User: The target is a DUF2283 domain-containing protein from Paenibacillus, and the binder is a nanobody.
Target sequence: MIKYTYDRRILSIQETAAGRDVEFQIEFHEDNGLEAGLLDIQRQFDNNEVITDVMFYSYPHRKHLVVVRQDFYIDFVLALMKQRLLLSVQWE
Starting nanobody: QVQLVESGGGLVQAGGTLKLSCAASGSGITMLSAAWYRQAPGKQRELVASINPRGETNYADSVKGRFTISKDNAENTLYLRMNSLKPEDTAVYYCKALIITPDDFDDYWGQGTQVTVSS

In silico complex, binder last:
Amino acid sequence: MIKYTYDRRILSIQETAAGRDVEFQIEFHEDNGLEAGLLDIQRQFDNNEVITDVMFYSYPHRKHLVVVRQDFYIDFVLALMKQRLLLSVQWE
Amino acid sequence: QVQLVESGGGLVQAGGTLKLSCAASGSGITMLSAAWYRQAPGKQRELVASINPRGETNYADSVKGRFTISKDNAENTLYLRMNSLKPEDTAVYYCKALIITPDDFDDYWGQGTQVTVSS
């Protein structure tokens, strides 16, 4: 199982398992430019023809819902890390 | 304000059938995903059945073949049809839904409905 850490003062991440999907609810608590990293991730998945396997919904107040097919769970978590939205990623 | 209200619980004999409903109140809302959970006395809350944003259903092994989850998007109502009920199905059943509007999303929980299956 992969585990990750992040700075809870800067963002919140909540996962909900939904069958073959994981629903990520991500909220940025400050307007510090970090949302751009998530938009870059969205562009990367859209360009790689996996657009229906990872779906992004952006809302006011820096809230984002990302529905990730289980097959792309690790890819998405590592993309968060590459954008420096996470502090660590490790096997548990 | 969005609210989820469960109904359809009650007392039923083993082998019986119940249909639970969970109605979402509010205008301009969509249930993107939804699930039924249950909690028996002295046990942790457990997932019973879910519908994901793609419309795919998932069931706990203990209820496969007996329970059917469905969702009516026009009425924003989640259902759980429970057939061949066993005493082990006795629990408070809760609905949970990820509700979206044009401006926001959040998870909501109902207050629960009691299902009691007598032997």
């Amino acid at each position: 199982m992969i585990k990750y850490t992040y700075d809870r003062r800067i963002l919140s991440i909540q996962e909900t398992a939904a069958g073959r999907d994981v629903e990520f609810q991500i909220e940025f608590h400050e307007d510090n430019g970090l949302e751009a990293g998530l938009l870059d991730i969205q562009r990367q998945f859209d360009n790689n023809e996996v657009i229906t396997d990872v779906m992004f919904y952006s809302y006011p107040h820096r809230k984002h819902l990302v529905v990730v097919r289980q097959d792309f769970y690790i890819d998405f978590v590592l993309a968060l890390m590459k954008q420096r939205l996470l502090l660590s990623v490790q096997w548990e | 304000q969005v609210q989820l209200v469960e109904s359809g619980g009650g007392l039923v004999q083993a082998g019986g059938t119940l249909k639970l409903s969970c109605a979402a109140s509010g205008s301009g809302i969509t249930m993107l995903s939804a699930a039924w959970y249950r909690q028996a006395p002295g046990k942790q809350r457990e997932l019973v059945a879910s519908i994901n944003p793609r419309g795919e259903t998932n069931y706990a092994d203990s209820v496969k073949g007996r329970f059917t989850i469905s969702k009516d998007n026009a009425e924003n109502t989640l259902y759980l049809r429970m057939n061949s009920l066993k005493p082990e199905d006795t629990a408070v059943y809760y609905c949970k839904a990820l509700i979206i509007t044009p401006d926001d999303f959040d998870d909501y929980w109902g207050q629960g409905t009691q299902v009691t299956v007598s032997s």
Which part of the target does the nanobody cover, and how solid is the picture?

Expert: Structures and binding verdicts alike come from structure prediction; none of this has been measured. Residue numbers simply count along each chain as shown, not by an antibody scheme.

The modelled site is mostly a strand surface with a loop at G19 and R20. It mixes acidic D21 and E23, basic K63 and R69, polar Q14 and Q25, and a greasier patch of M55, Y57, Y59, L65 and V67. In the starting design, CDR2 covers the charged side: N52 hydrogen-bonds to D21 and to the backbone of A18, R54 forms a salt bridge with D21, and E56 forms one with R69. In CDR1, S33 hydrogen-bonds to E23. CDR3 supplies F105, packed among Q25, Y59, K63, H64 and L65, with D104 paired to K63 and D107 hydrogen-bonded to Q14 and Q25.

User: Take that starting design as the template. The first candidate is N52R/D104K, one substitution in CDR2 and one in CDR3. How does it fare?

Expert: Predicted binding is much weaker, so the template stays. N52 gives up its bonds to D21 and the A18 backbone. R52 does form salt bridges with the target's D21 and D53, but it also sits near the like-charged R69. At the other site, D104's salt bridge with K63 disappears, and K104 only grazes Y59. A likely factor is that lysine carries the same charge as K63, though the pair doesn't show which substitution costs more.

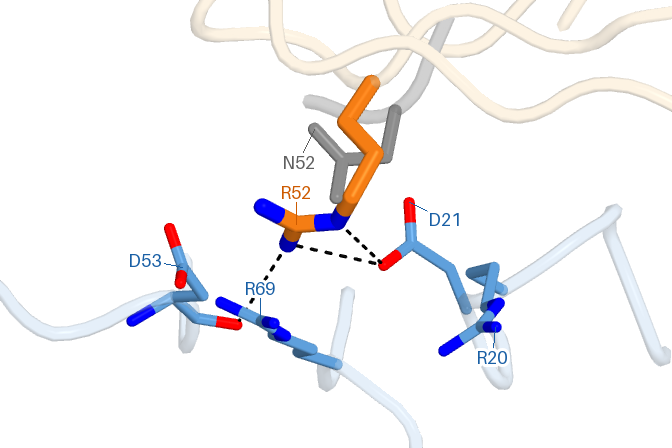
Close-up of N52R, with the old side chain in gray, the new one in orange and target residues R20, D21, D53 and R69 in blue. The close-ups each come from a single predicted structure, whose polar contacts are dashed; a bond that most other predictions lack is treated as absent in the text.

User: What about R54S/T101V, again in CDR2 and CDR3?

Expert: This candidate is predicted to be severely damaging, and neither substitution is kept. In the template, R54 pairs with D21, hydrogen-bonds to the backbones of T52 and D53, and packs against M55 and R69. T101 has only a marginal contact with Y59. The model finds no reliable placement for the variant, so its new contacts can't be read. Serine is short and uncharged, which probably matters at 54, but V101 came along too.

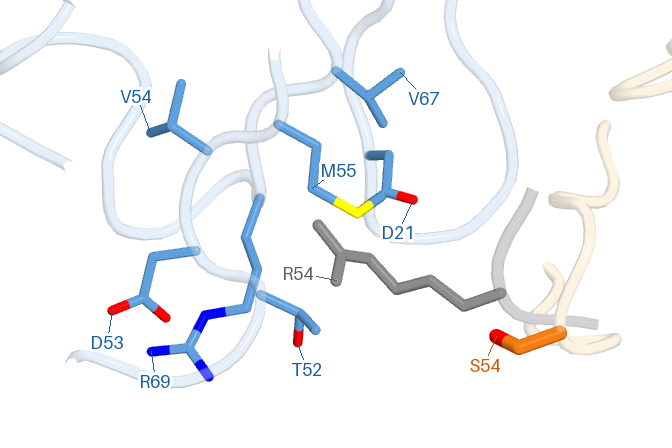
Close-up of R54S with target residues D21, T52, D53, V54, M55, V67 and R69.

User: Glutamine is longer than serine. Does R54Q/N58Q, both in CDR2, behave differently?

Expert: No, predicted binding again falls sharply, and the template is unchanged. Glutamine keeps much of arginine's length and can still hydrogen-bond, but it has no charge to pair with D21, which may be the problem. N58, which packs on G19 at the loop, changed at the same time, so the blame can't be divided. Here too the variant's pose is too uncertain to interpret.

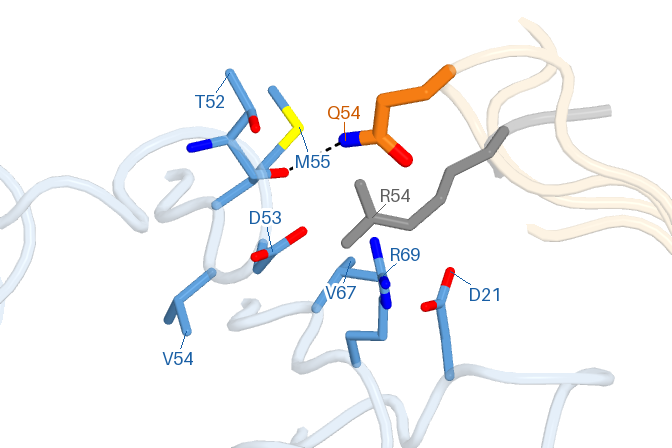
Close-up of R54Q with target residues D21, T52, D53, V54, M55, V67 and R69.

User: Next is S33W/R54I, which puts a large aromatic in CDR1 and a greasy side chain in CDR2.

Expert: It is predicted to be badly damaging and is not carried forward. S33 is a small residue hydrogen-bonded to E23, while R54 holds the D21 salt bridge. Isoleucine can't make that charged pairing, and tryptophan is far bulkier than serine. Either could plausibly hurt, but the two aren't separated, and no dependable pose shows where the new side chains go.

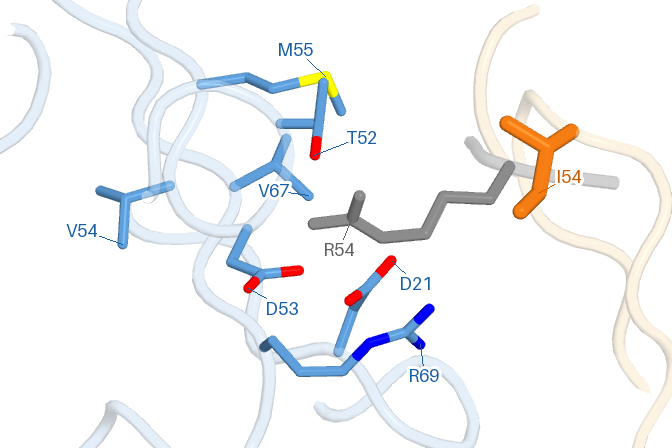
Close-up of R54I, laid onto the earlier design's pose, with target residues D21, T52, D53, V54, M55, V67 and R69.

User: Moving to CDR3, what does D103Q/F105L do?

Expert: Predicted binding is far weaker, and the template holds. D103 lies at the margin, lightly touching Y59 and P60. F105 is much more engaged: its ring packs on Q25, Y59, K63, H64 and L65, and its own backbone hydrogen-bonds to K63. Leucine is greasy too, but it lacks the flat aromatic ring, a reasonable suspect for the loss. With D103Q alongside and no trustworthy pose, that stays an inference.

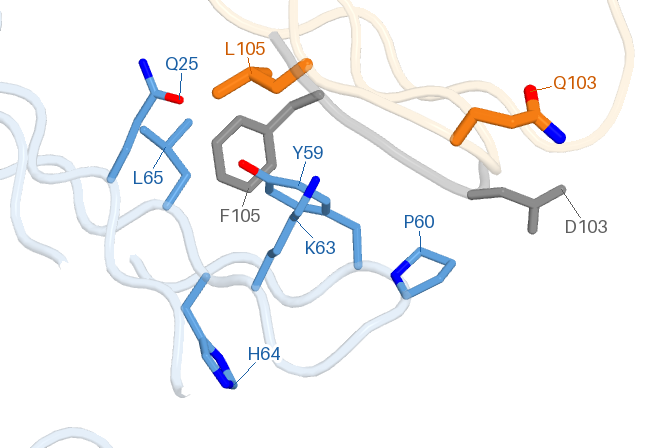
Close-up of F105L and D103Q with target residues Q25, Y59, P60, K63, H64 and L65.

User: S33K is a single substitution in CDR1, close to an acidic target residue. Does the charge help?

Expert: It does not: the candidate is predicted to be strongly damaging, and S33 stays. The serine hydrogen-bonds to E23, so a positive charge might look attractive on paper. Lysine is also much longer, however, and size may outweigh charge here. The model gives no clear placement for K33, so whether it ever reaches E23 is unknown.

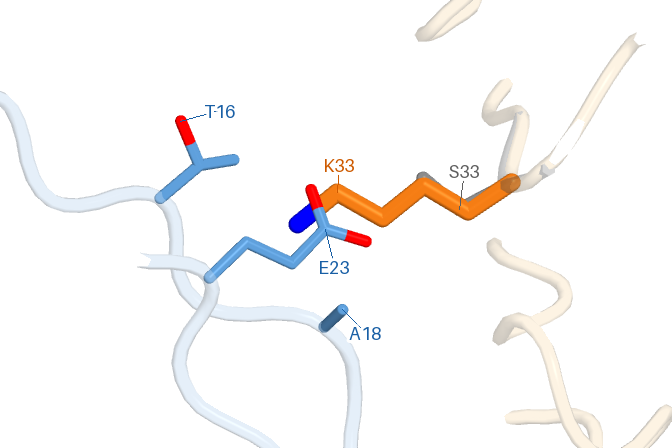
Close-up of S33K, laid onto the earlier design's pose, with target residues T16, A18 and E23.

User: How about D106L, alone in CDR3?

Expert: Predicted binding drops a great deal, and D106 is retained. The contacts don't explain it. D106 has only a slight contact with Q25, and the variant has no reliable pose to compare. Leucine swaps a charged side chain for a greasy one, but nothing visible at the interface ties that change to the size of the loss.

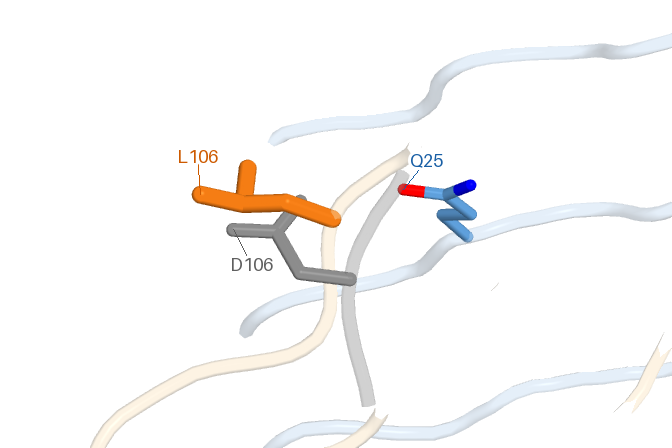
Close-up of D106L with target residue Q25.

User: And D103W/F105T, with the aromatic now at 103 instead of 105?

Expert: This is predicted to be heavily damaging, so the template keeps D103 and F105. Threonine is small and partly polar, and cannot replace the broad packing of the phenylalanine ring. That fits the loss, although W103 changed too. Whether the tryptophan finds a surface of its own near Y59 and P60 can't be judged, because the predicted pose is not dependable.

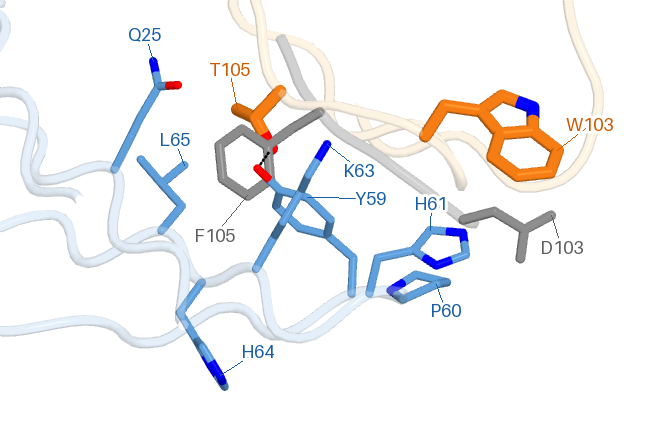
Close-up of F105T and D103W with target residues Q25, Y59, P60, H61, K63, H64 and L65.

User: Back in CDR2, what happens with P53Y?

Expert: Predicted binding is stronger, and P53Y is carried into the template. P53 packs on E23 and V67; Y53 packs on M55 instead. Tyrosine's larger aromatic surface may suit that methionine. E56 also gains a hydrogen bond to the backbone of R20, while R54 loses some packing on D21 and M55 and its bond to the D53 backbone. The contacts therefore move in both directions and explain the gain only in part.

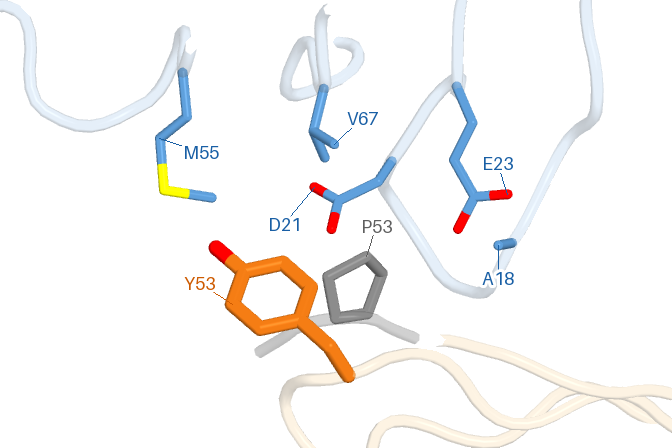
Close-up of P53Y with target residues A18, D21, E23, M55 and V67.

User: With Y53 in the template, how does D107H in CDR3 do?

Expert: It is predicted to be damaging, so D107 remains. The aspartate hydrogen-bonds to both Q14 and Q25. H107 keeps a bond to Q25, adds one to E23 and packs on T16, but loses Q14. That lost polar contact may count against it. Elsewhere, E56 gives up its bond to the R20 backbone.

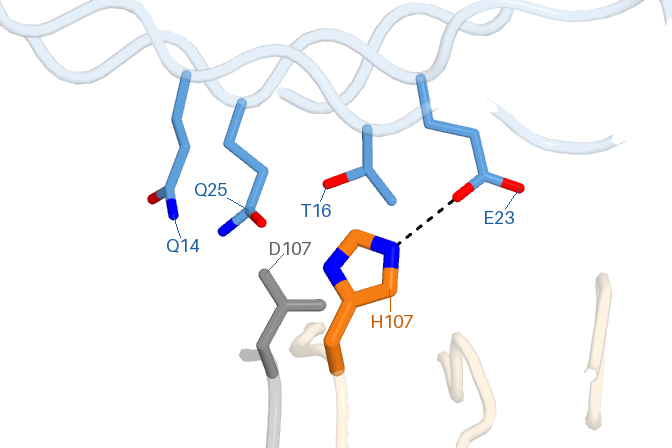
Close-up of D107H with target residues Q14, T16, E23 and Q25.

User: Next is L32Y/D106Y, adding a tyrosine in CDR1 and another in CDR3.

Expert: The pair is predicted to be advantageous, and both tyrosines enter the template. L32 hardly meets L65, whereas Y32 hydrogen-bonds to Y57 and packs on Y57 and V67. An aromatic side chain with a polar hydroxyl plausibly suits that patch. Y106 makes no steady contact with the target, so the visible gain lies at 32, but this candidate alone can't assign the credit.

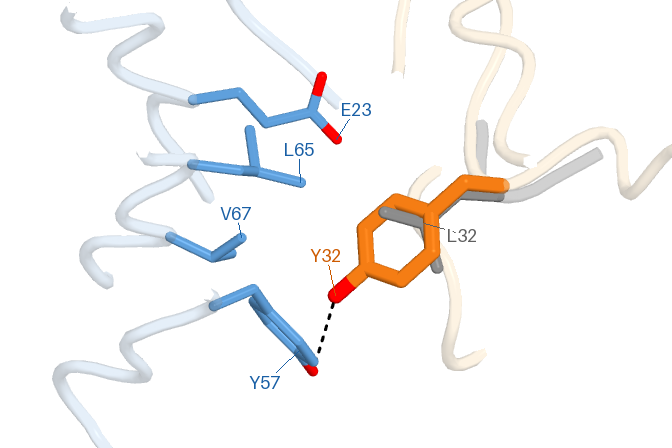
Close-up of L32Y with target residues E23, Y57, L65 and V67.

User: The template now has Y32, Y53 and Y106. What does N52D do to it?

Expert: Predicted binding is essentially unchanged; the substitution is tolerated but not adopted. N52 packs on A18 and D21 and hydrogen-bonds to D21. D52 packs on G19 and D21 and hydrogen-bonds to the backbone of R20, but places its negative charge near that of D21. The new bond may roughly offset the repulsion.

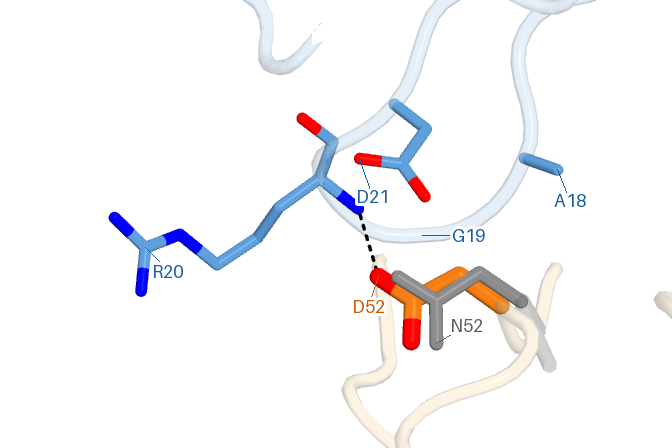
Close-up of N52D with target residues A18, G19, R20 and D21.

User: F105G strips the side chain from that CDR3 position, with nothing else altered. What is the result?

Expert: Predicted binding is much weaker, and F105 stays. This time the effect belongs to position 105 alone. Glycine removes the whole ring that packs on Q25, Y59, K63, H64 and L65, which is the likely reason. The hydrogen bond to K63 comes from the binder's backbone, so it doesn't need the ring, but without a confident pose its fate is unclear.

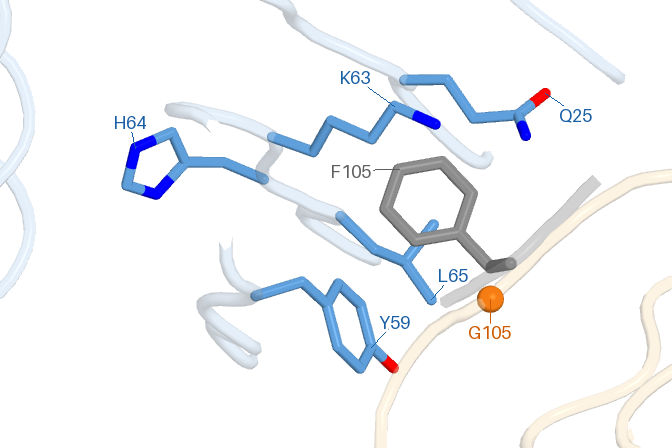
Close-up of F105G with target residues Q25, Y59, K63, H64 and L65.

User: Y53D/Y106D swaps both of those tyrosines for aspartate, which at 106 is the starting residue. How does that come out?

Expert: Predicted binding is stronger, and both aspartates are carried forward. Y53 loses its packing on M55, and neither new side chain makes steady contact with the target. The changes appear in the neighbors: R54 regains a salt bridge with D21, N52 bonds to the A18 backbone, and Y32 trades its contacts with Y57 for packing on E23. Relieving bulk at 53 might allow this, but the two substitutions aren't separated.

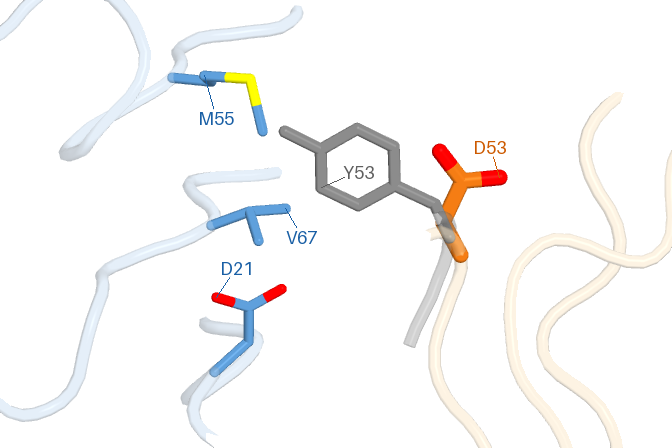
Close-up of Y53D with target residues D21, M55 and V67.

User: Against this template, with Y32, D53 and D106, what about D107L?

Expert: It is predicted to be damaging, and D107 is kept. The aspartate's hydrogen bonds to Q14 and Q25 both go, leaving L107 merely packed on Q25. A greasy side chain can't hydrogen-bond to those two polar residues, which fits the loss. N52 and R54 also drop their bonds to the target's backbone at A18 and T52.

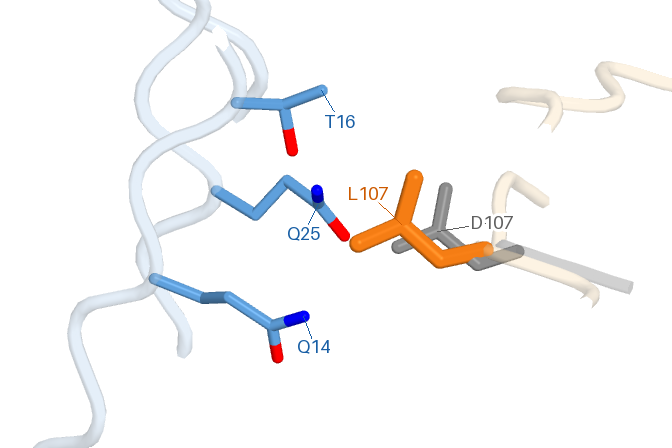
Close-up of D107L with target residues Q14, T16 and Q25.

User: N52T/L98V makes two modest-looking changes, in CDR2 and CDR3. Are they modest in effect?

Expert: Far from it: predicted binding collapses, and the template is untouched. N52 bonds to D21 and the A18 backbone, while L98 packs on L65. Threonine lacks asparagine's amide, and valine offers a little less greasy surface than leucine. Either might contribute, but neither obviously accounts for so large a drop, and the variant has no clear pose.

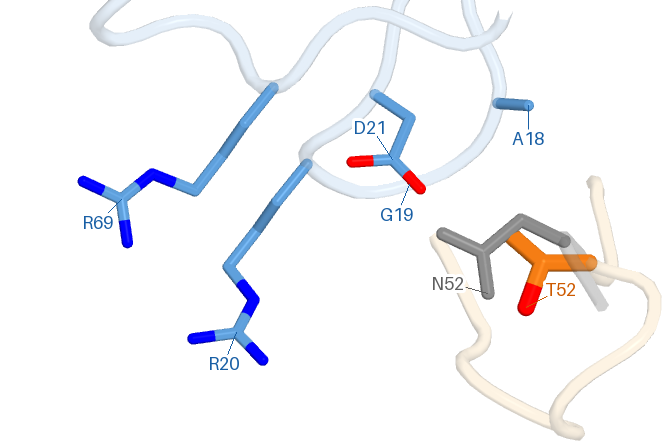
Close-up of N52T with target residues A18, G19, R20, D21 and R69.

User: Y32L puts the original leucine back in CDR1. What does that show?

Expert: It is predicted to be damaging, so Y32 stays, and here its contribution is isolated. Y32 packs on E23 and V67; L32 only brushes L65. Leucine's smaller, non-aromatic side chain probably covers less of this patch. I100 in CDR3 also loses its packing on Y59.

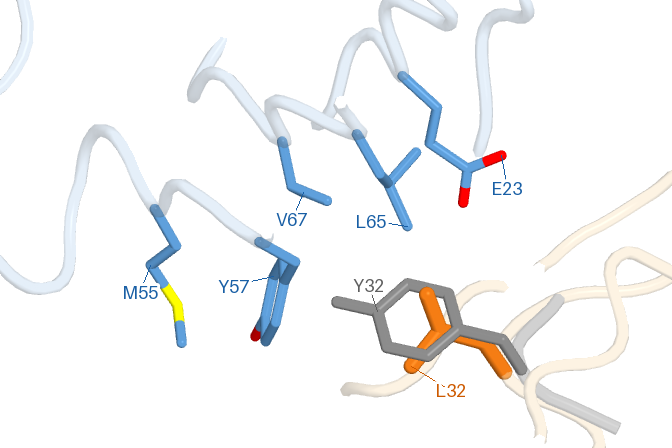
Close-up of Y32L with target residues E23, M55, Y57, L65 and V67.

User: And Y32L/R54N, which adds a CDR2 change to that one?

Expert: Predicted binding is weaker, and the template stands. L32 again makes only faint contacts, and N54 barely reaches D21 and R69, losing the salt bridge and the bond to the T52 backbone. Asparagine is shorter and uncharged, so that loss makes sense. Yet Y32L alone was also predicted to be weaker, so any extra cost from N54 isn't established.

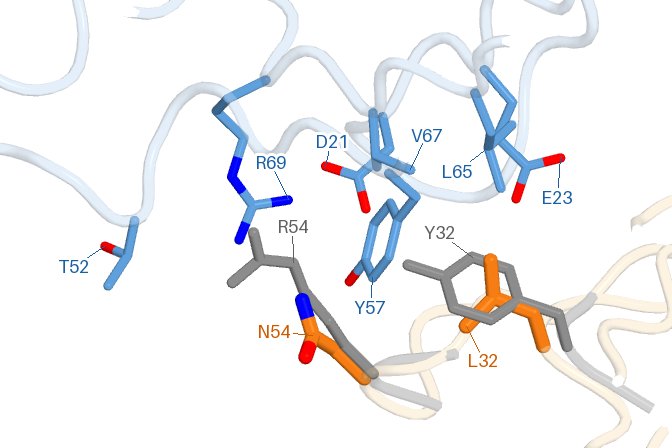
Close-up of R54N and Y32L with target residues D21, E23, T52, Y57, L65, V67 and R69.

User: Which design does that leave in front, and what does this target seem to want from a binder?

Expert: The best design is the template with Y32, D53 and D106. It differs from the start only by L32Y and P53D, and its predicted binding is far stronger.
Final nanobody: QVQLVESGGGLVQAGGTLKLSCAASGSGITMYSAAWYRQAPGKQRELVASINDRGETNYADSVKGRFTISKDNAENTLYLRMNSLKPEDTAVYYCKALIITPDDFDDYWGQGTQVTVSS

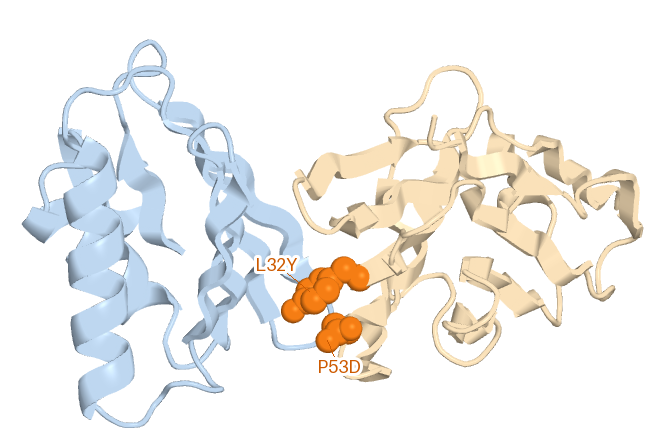
The whole final complex, with the target in pale blue, the binder in pale orange and the side chains changed from the start, at 32 and 53, as orange spheres.

The predictions favor an aromatic anchor in CDR3. F105 should stay: glycine alone is severely damaging, and the leucine and threonine pairs point the same way. Beside it, D107 suits polar Q14 and Q25 better than histidine or leucine does. D104 faces K63, so an acidic residue makes sense there, though lysine was tried only in a pair.

In CDR1, tyrosine is preferred to leucine at 32, and 33 is best left as a small serine near E23, since lysine alone is strongly damaging. In CDR2, N52 works and aspartate is tolerated, while arginine and threonine failed only in company. R54 looks valuable for its charge opposite D21, but every replacement came with another substitution. Position 53 is more open: tyrosine improved on proline, and aspartate then arrived in a stronger pair without touching the target itself.

Avoid stripping the ring from 105, putting a long side chain at 33 or giving up the polar contacts at 107. Position 106 calls for caution: leucine alone is very damaging, tyrosine appeared in a favorable pair, and the contacts don't explain the difference.